# A nanobody against the helical face of ribosomal protein bL12c

The surface this nanobody covered was a helical patch where alanine, isoleucine and leucine side chains lay among positively charged lysines. It belonged to the large ribosomal subunit protein bL12c, from Pentapetalae. Every structure here, and every verdict on binding, was computed rather than measured.

Target sequence: MGLNRYGPAVSGLGSGSSSSGPGAASADTKAAEEKTIFDVKLDKFDAAAKIKVIKEIRSFTDLGLKEAKELVEKAPAVVKKGVTKDEANSIIEKLKAIGATAVLE

Starting nanobody: EVQLVESGGGLVQPGRSLTLSCAASGFTYPIAAMGWYRQAPGKQRELVAAILGDIRAFADSVKGRFTISRDNAKNSIYLQMNSLRPEDTALYYCAADDDYHPLDEYWGQGTQVTVSS

This is the structural model for those sequences.
Amino acid sequence: MGLNRYGPAVSGLGSGSSSSGPGAASADTKAAEEKTIFDVKLDKFDAAAKIKVIKEIRSFTDLGLKEAKELVEKAPAVVKKGVTKDEANSIIEKLKAIGATAVLE
Amino acid sequence: EVQLVESGGGLVQPGRSLTLSCAASGFTYPIAAMGWYRQAPGKQRELVAAILGDIRAFADSVKGRFTISRDNAKNSIYLQMNSLRPEDTALYYCAADDDYHPLDEYWGQGTQVTVSS
Repeated sequence: MGLNRYGPAVSGLGSGSSSSGPGAASADTKAAEEKTIFDVKLDKFDAAAKIKVIKEIRSFTDLGLKEAKELVEKAPAVVKKGVTKDEANSIIEKLKAIGATAVLE
Repeated sequence: EVQLVESGGGLVQPGRSLTLSCAASGFTYPIAAMGWYRQAPGKQRELVAAILGDIRAFADSVKGRFTISRDNAKNSIYLQMNSLRPEDTALYYCAADDDYHPLDEYWGQGTQVTVSS
């Protein structure tokens, strides 16, 4: 035991009290994320940020300026369809940074 | 080299009007959005107004009092500030971007607006 592997290599003892639970329900070992395709829905945004939101929408879509404006004005609305969870989260983070709220669907 | 030059700031009494101008030059790509930010002492910079094509956006605090216009032939924008209040006192910055670098903004040096009796 010379190496200090405190992090994820600590088998079953990171949270000592959790190991006293009934069975192995504590582990998220079941990779049951069957949904692999997500949509991003723009929920709302600060009024001052409308133009930044329009520009951000255009950075990950092929929409023209008029189409992106109309989409943003229809919020709540789906702004990107058929992306991975990682891509959707990246888009949501970018929108959050400019004063908008977006969600996975 | 990209330059944004603001002008038109000054000291005005409450209730009066002022027009700010910003002229842009040196952009390699077509300018997309242009706008005005302001920063009061001890406060964070906030977006005041912006224009992209014929789309305009305003902070709630200035809606109905400020208007923004753009002259594409001169690569210039104008902020008309009406019914000025002491809380509008700030350093006003022009900003602009292009479609090739949509998250990168170019900034002017700022023009001071002071609203006081």

Residues are numbered sequentially along each chain, without an antibody numbering scheme. Each step was made from, and compared with, the best design so far, called the parent.

## Step 1: D to A at position 97

On a quick pass, D to A at position 97 seemed to hurt predicted binding badly. In the parent, this CDR3 aspartate lay against target K55 and formed a salt bridge with it. Alanine has no charge to offer a lysine, which may explain why the variant could not be placed reliably on the target. The parent stayed.

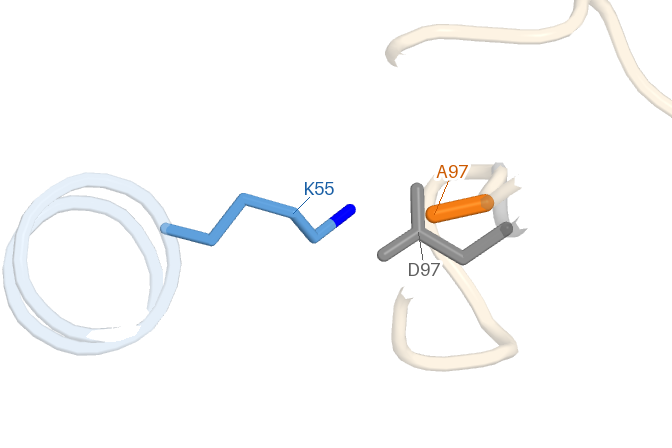
D to A at binder position 97 beside target K55, with the old side chain gray, the new one orange and the target residue blue. In every panel, a dashed line is a polar contact in that particular model; the discussion ignores those that don't recur across predictions.

## Step 2: I to D at position 55

Modeling suggested that I to D at position 55 loosened binding relative to the parent. The binder's I55, in CDR2, had nestled against target K50, I51, I54 and K69, whereas aspartate gave no convincing complex. Despite the lysines, this spot probably called for nonpolar contact, and isoleucine was kept.

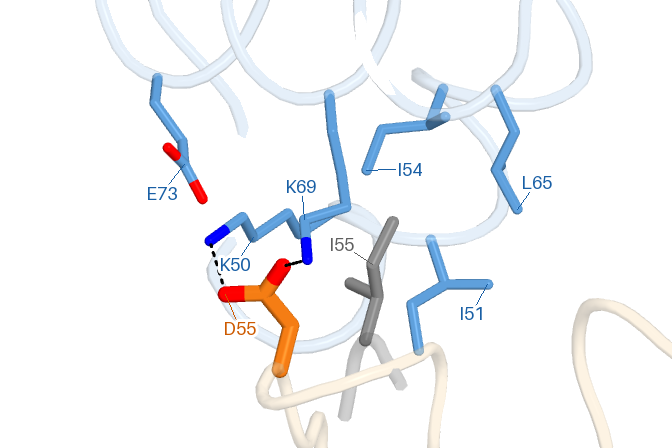
I to D at binder position 55, among target K50, I51, I54, L65, K69 and E73.

## Step 3: F to A at position 58

As far as predicted binding went, F to A at position 58 was neutral. Either residue at this CDR2 position only grazed target A47 and A48, so the ring apparently added little. Binder D97 lost its packing against target K55 at no evident cost. The substitution was not carried forward.

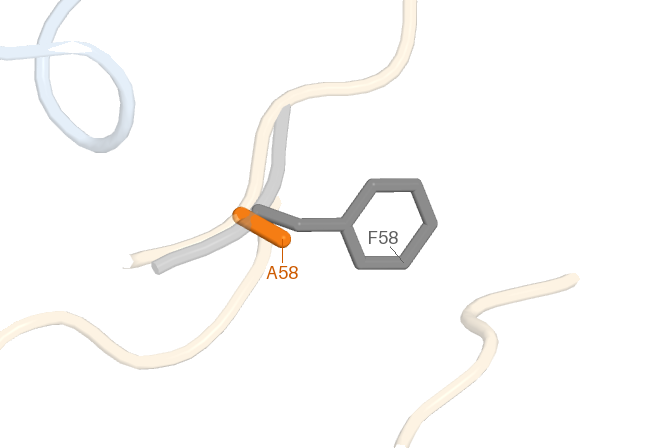
F to A at binder position 58, with no target residue near enough to draw.

## Step 4: A to D at position 33, L to K at position 103

This step paired A to D at position 33 with L to K at position 103, and computed binding was diminished. Binder A33, in CDR1, had brushed target I51 and K55, while L103, in CDR3, skimmed target E56. The variant had no dependable placement and was dropped, with the blame unresolved between its substitutions.

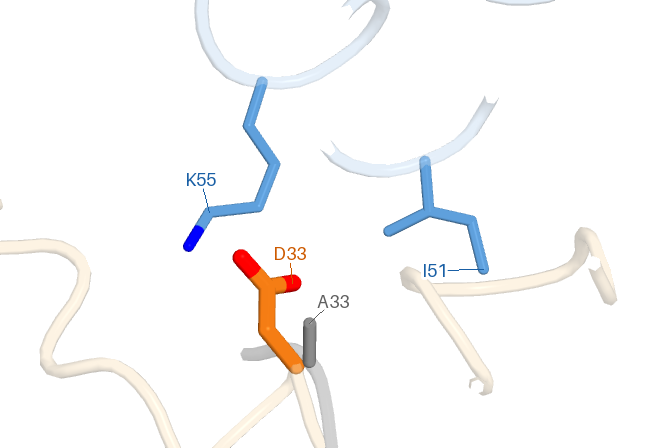
A to D at binder position 33 near target I51 and K55, with the variant laid onto the parent's pose.

## Step 5: L to Y at position 52, E to M at position 105

With L to Y at position 52 and E to M at position 105, binding was expected to be weaker than the parent's. Binder L52, in CDR2, had rested on target I51 and L65, and E105, in CDR3, just reached target K52. No clear complex emerged, and the pair was discarded. Tyrosine's bulk, the lost negative charge or both could have been responsible.

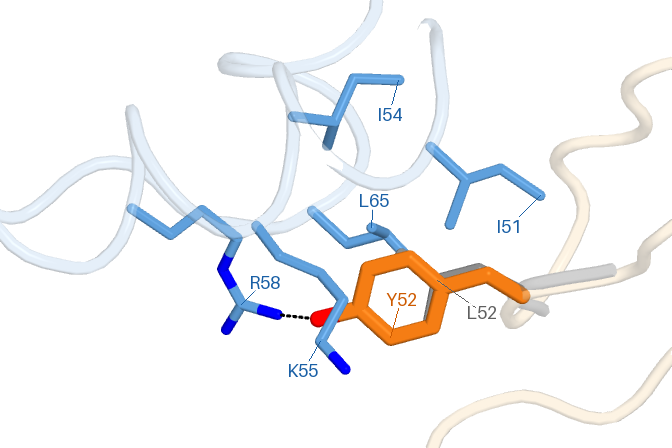
L to Y at binder position 52, with target I51, I54, K55, R58 and L65.

## Step 6: D to G at position 99

The variant with D to G at position 99 was predicted to keep roughly the parent's affinity. This CDR3 aspartate had only glancing contact with target R58, as glycine did with target K55. An acid merely near a positive residue seemed to be worth little. The parent was retained.

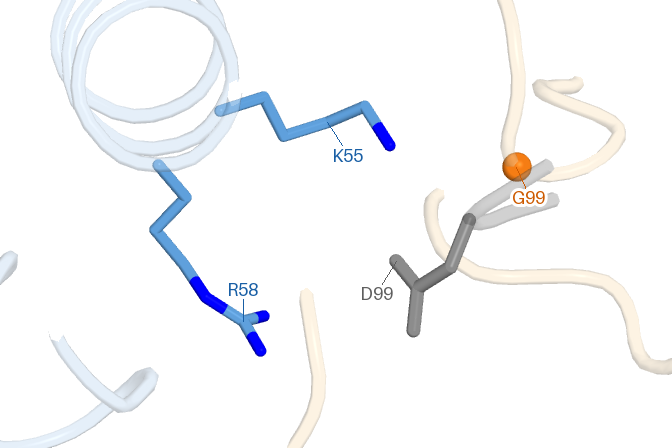
D to G at binder position 99, near target K55 and R58.

## Step 7: D to W at position 97

At a glance, D to W at position 97 appeared to hurt modeled binding. The acid that had paired with target K55 was gone, and the binder's placement became uncertain. Both a small and a large uncharged replacement had now fared worse, pointing to the charge as the useful feature. Aspartate stayed.

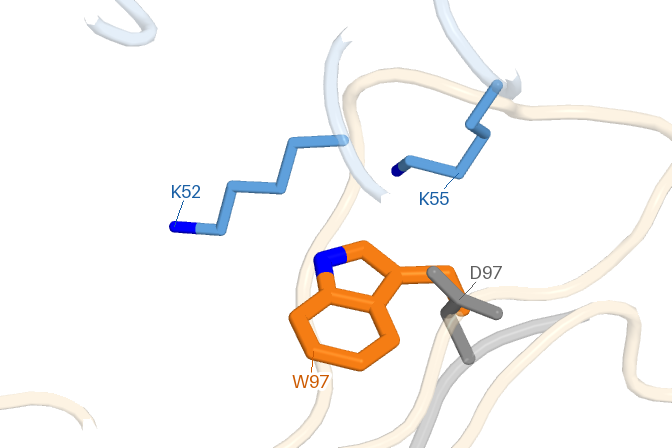
D to W at binder position 97, beside target K52 and K55.

## Step 8: I to L at position 55

The calculations suggested that I to L at position 55 loosened the binder's hold. Isoleucine's fit against target K50, I51, I54 and K69 gave way to no trustworthy arrangement. Leucine is similarly greasy but branches farther from the backbone, so shape probably mattered too. It was not adopted.

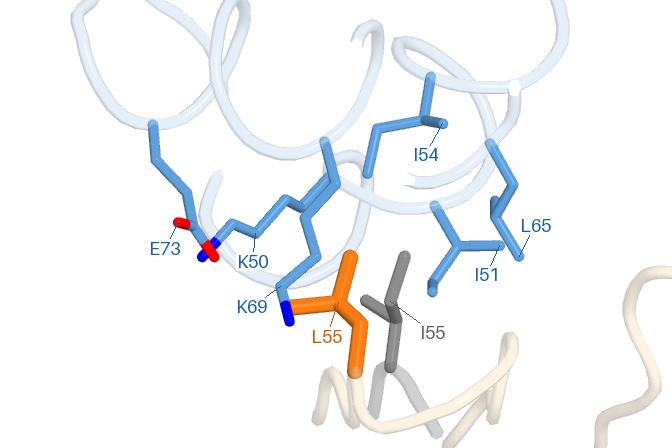
I to L at binder position 55, among target K50, I51, I54, L65, K69 and E73.

## Step 9: R to E at position 56

For computed binding, R to E at position 56 was about neutral. Arginine and glutamate each made only marginal contact with target I51. Tolerance of a full charge reversal suggested that this CDR2 side chain had little role at the interface. The parent kept its arginine.

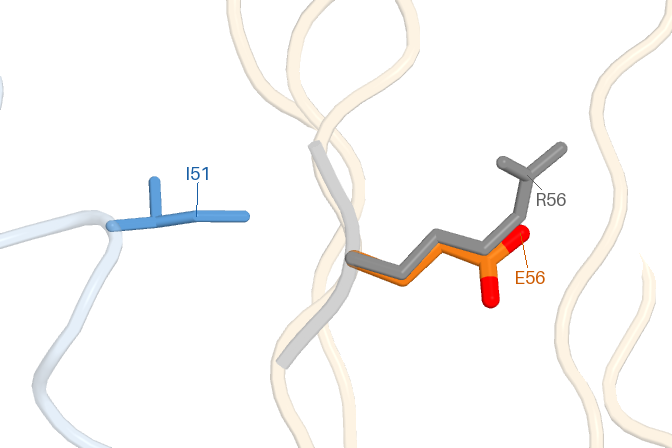
R to E at binder position 56, near target I51.

## Step 10: A to Y at position 33

Next came A to Y at position 33, which reduced predicted binding. The small CDR1 alanine had lightly touched target I51 and K55, and with tyrosine no reliable complex was found. There may have been too little room for a ring, and alanine remained.

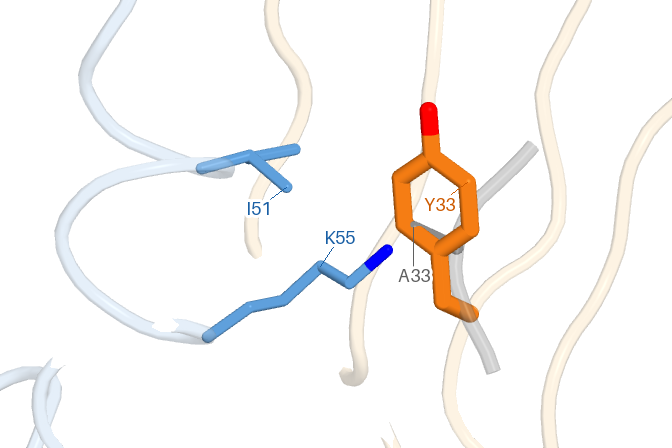
A to Y at binder position 33, next to target I51 and K55.

## Step 11: I to W at position 55

For I to W at position 55, the expectation was weaker binding than the parent's. Tryptophan was plausibly too large for isoleucine's seat against target K50, I51, I54 and K69, though the model was too uncertain to show this. Isoleucine stayed, having outranked an acid, an isomer and an aromatic.

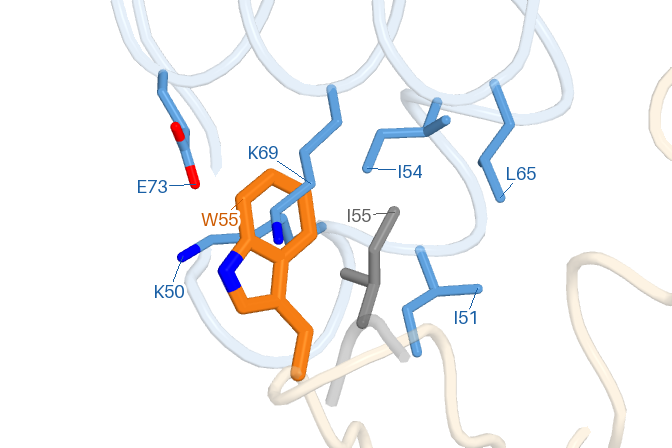
I to W at binder position 55, among target K50, I51, I54, L65, K69 and E73.

## Step 12: A to D at position 32

The variant with A to D at position 32 was predicted to gain affinity. Alanine at this CDR1 position had made no consistent contact with the target, whereas aspartate formed a salt bridge with target K55. That lysine, already the partner of binder D97, apparently had room for another acid. This variant became the parent.

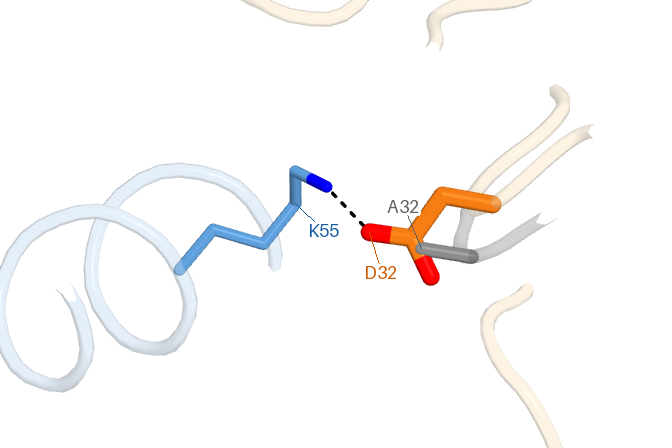
A to D at binder position 32, beside target K55.

## Step 13: L to Q at position 103, D to Q at position 104

Taken together, L to Q at position 103 and D to Q at position 104 seemed to help predicted binding. Both original CDR3 residues had only skirted target K52. Afterward, binder Q103 formed a hydrogen bond with target E56, binder Q104 had no lasting target contact, and binder E105 gained a salt bridge with target K52.

The loop may have settled into a more favorable position, but neither substitution could be credited alone. Both were carried forward.

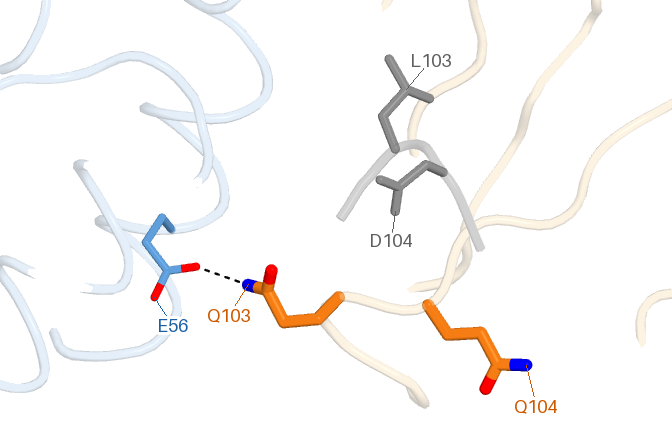
L to Q at binder position 103 and D to Q at 104 near target E56, with the old binder laid onto the new pose.

## Step 14: G to E at position 53

The modeled complex suggested that G to E at position 53 tightened binding. Glycine here in CDR2 had no regular partner, while glutamate leaned on target L65, presumably through the nonpolar stem of its side chain. The hydrogen bond from binder Q103 to target E56 disappeared, suggesting that it was dispensable. The glutamate joined the parent.

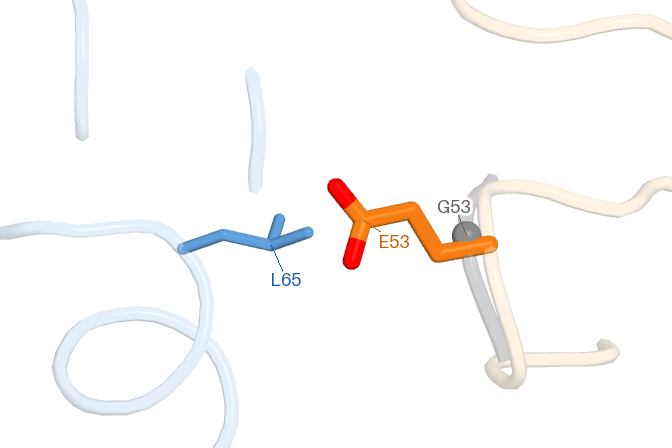
G to E at binder position 53, beside target L65.

## Step 15: A to W at position 57

As far as modeled binding went, A to W at position 57 was severely detrimental. This CDR2 alanine had sat directly against target I51, and the tryptophan variant found no well-defined placement. A large ring in a methyl group's space probably held the surfaces apart. The parent was unchanged.

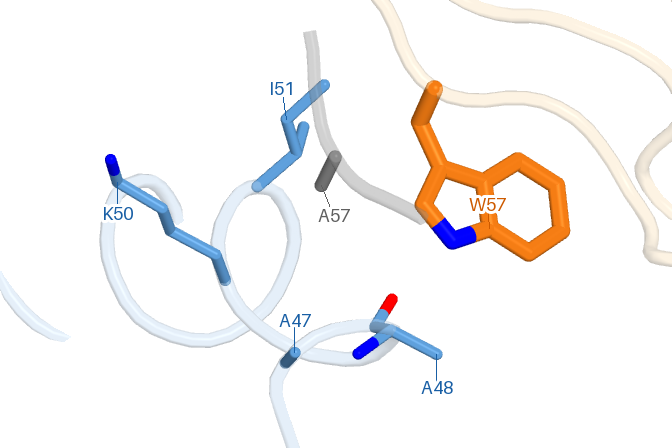
A to W at binder position 57, with target A47, A48, K50 and I51.

## Step 16: L to I at position 52

Here L to I at position 52 was examined, and predicted binding was greatly diminished. The binder's leucine had fitted against target I51, K55 and L65, but isoleucine yielded no credible complex. As at binder position 55, moving a branch seemed enough to spoil the fit. Leucine was kept.

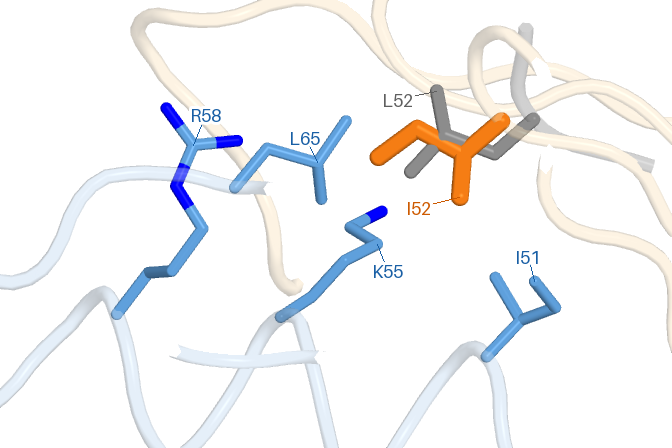
L to I at binder position 52, among target I51, K55, R58 and L65.

## Step 17: A to I at position 59

With A to I at position 59, binding was expected to be far weaker than the parent's. The CDR2 alanine had scarcely reached target A48. Isoleucine pressed against that residue, and binder A57 gained packing there too. These closer contacts did not explain the loss, and the substitution was dropped.

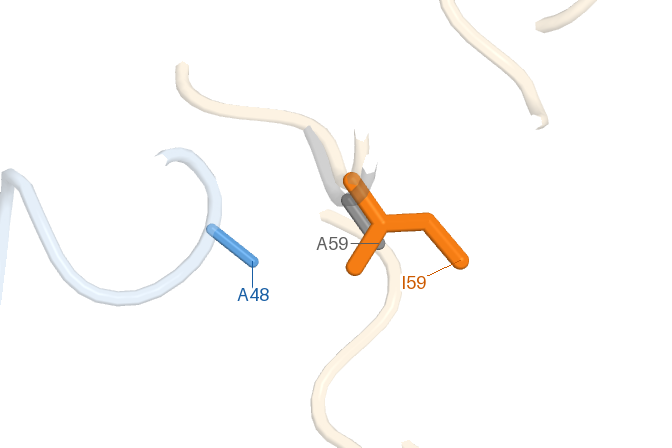
A to I at binder position 59, beside target A48.

## Step 18: D to E at position 32, L to I at position 52

The variant with D to E at position 32 and L to I at position 52 was predicted to lose a great deal of affinity. The longer acid moved its salt bridge from target K55 to R58, while isoleucine kept leucine's contact with target I51 and L65 but lost K55.

Withdrawing from that lysine may have been costly. However, the isoleucine alone had already caused a large predicted loss, so the glutamate's own effect remained unknown. Neither was kept.

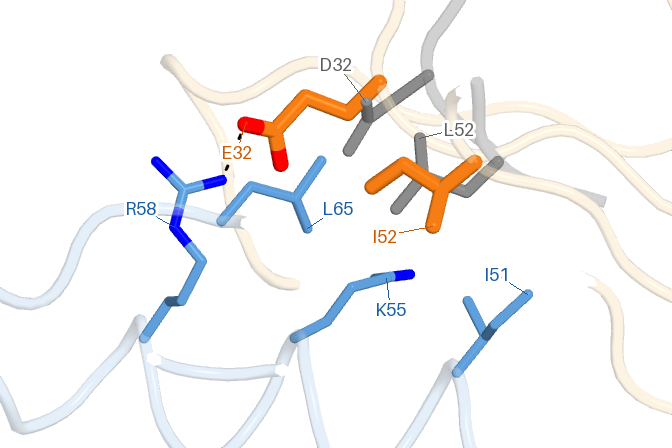
L to I at binder position 52 and D to E at 32, with target I51, K55, R58 and L65.

## The best design

The variant from step 14 ranked highest, with predicted binding far better than the start's. It carried A to D at position 32, G to E at position 53, L to Q at position 103 and D to Q at position 104, and its interface was modeled with confidence.

Final sequence: EVQLVESGGGLVQPGRSLTLSCAASGFTYPIDAMGWYRQAPGKQRELVAAILEDIRAFADSVKGRFTISRDNAKNSIYLQMNSLRPEDTALYYCAADDDYHPQQEYWGQGTQVTVSS

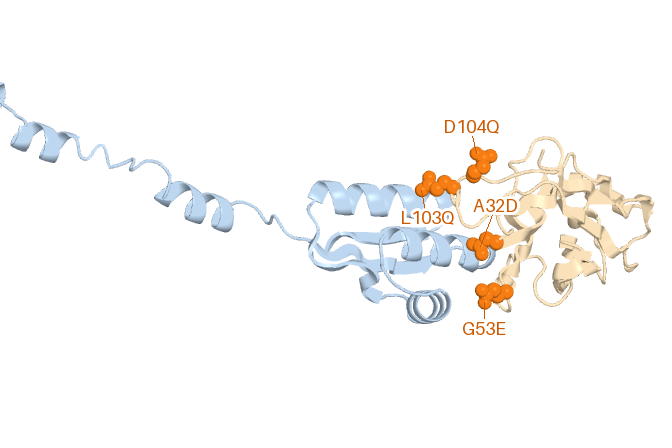
The whole final complex, with the target pale blue, the binder pale orange and the side chains that differ from the start as orange spheres.

## What this target wants from a binder

The predictions favored a closely fitted nonpolar center in CDR2. Binder L52 lay against target I51, K55 and L65, binder I55 against target I51, I54, L65 and K69, and the binder's small A57 against target I51. Binder E53 extended the coverage of target L65.

Around that center, they favored acids that reached lysines: binder D32 and D97 paired with target K55, and binder E105 with target K52, a bridge that appeared with the glutamines at binder positions 103 and 104. In the framework, Y37 hydrogen-bonded to target K52 and L47 rested on target A48 and K52, though neither was varied. Binder F58 made a backbone hydrogen bond with target A48.

Among binder positions, the predictions argued against removing the acid at 97, swapping leucine and isoleucine at 52 or 55, putting an acid at 55, or adding bulk at 33, 55, 57 or 59. The substitutions tried at 56, 58 and 99, where side chains only brushed the target, made little difference.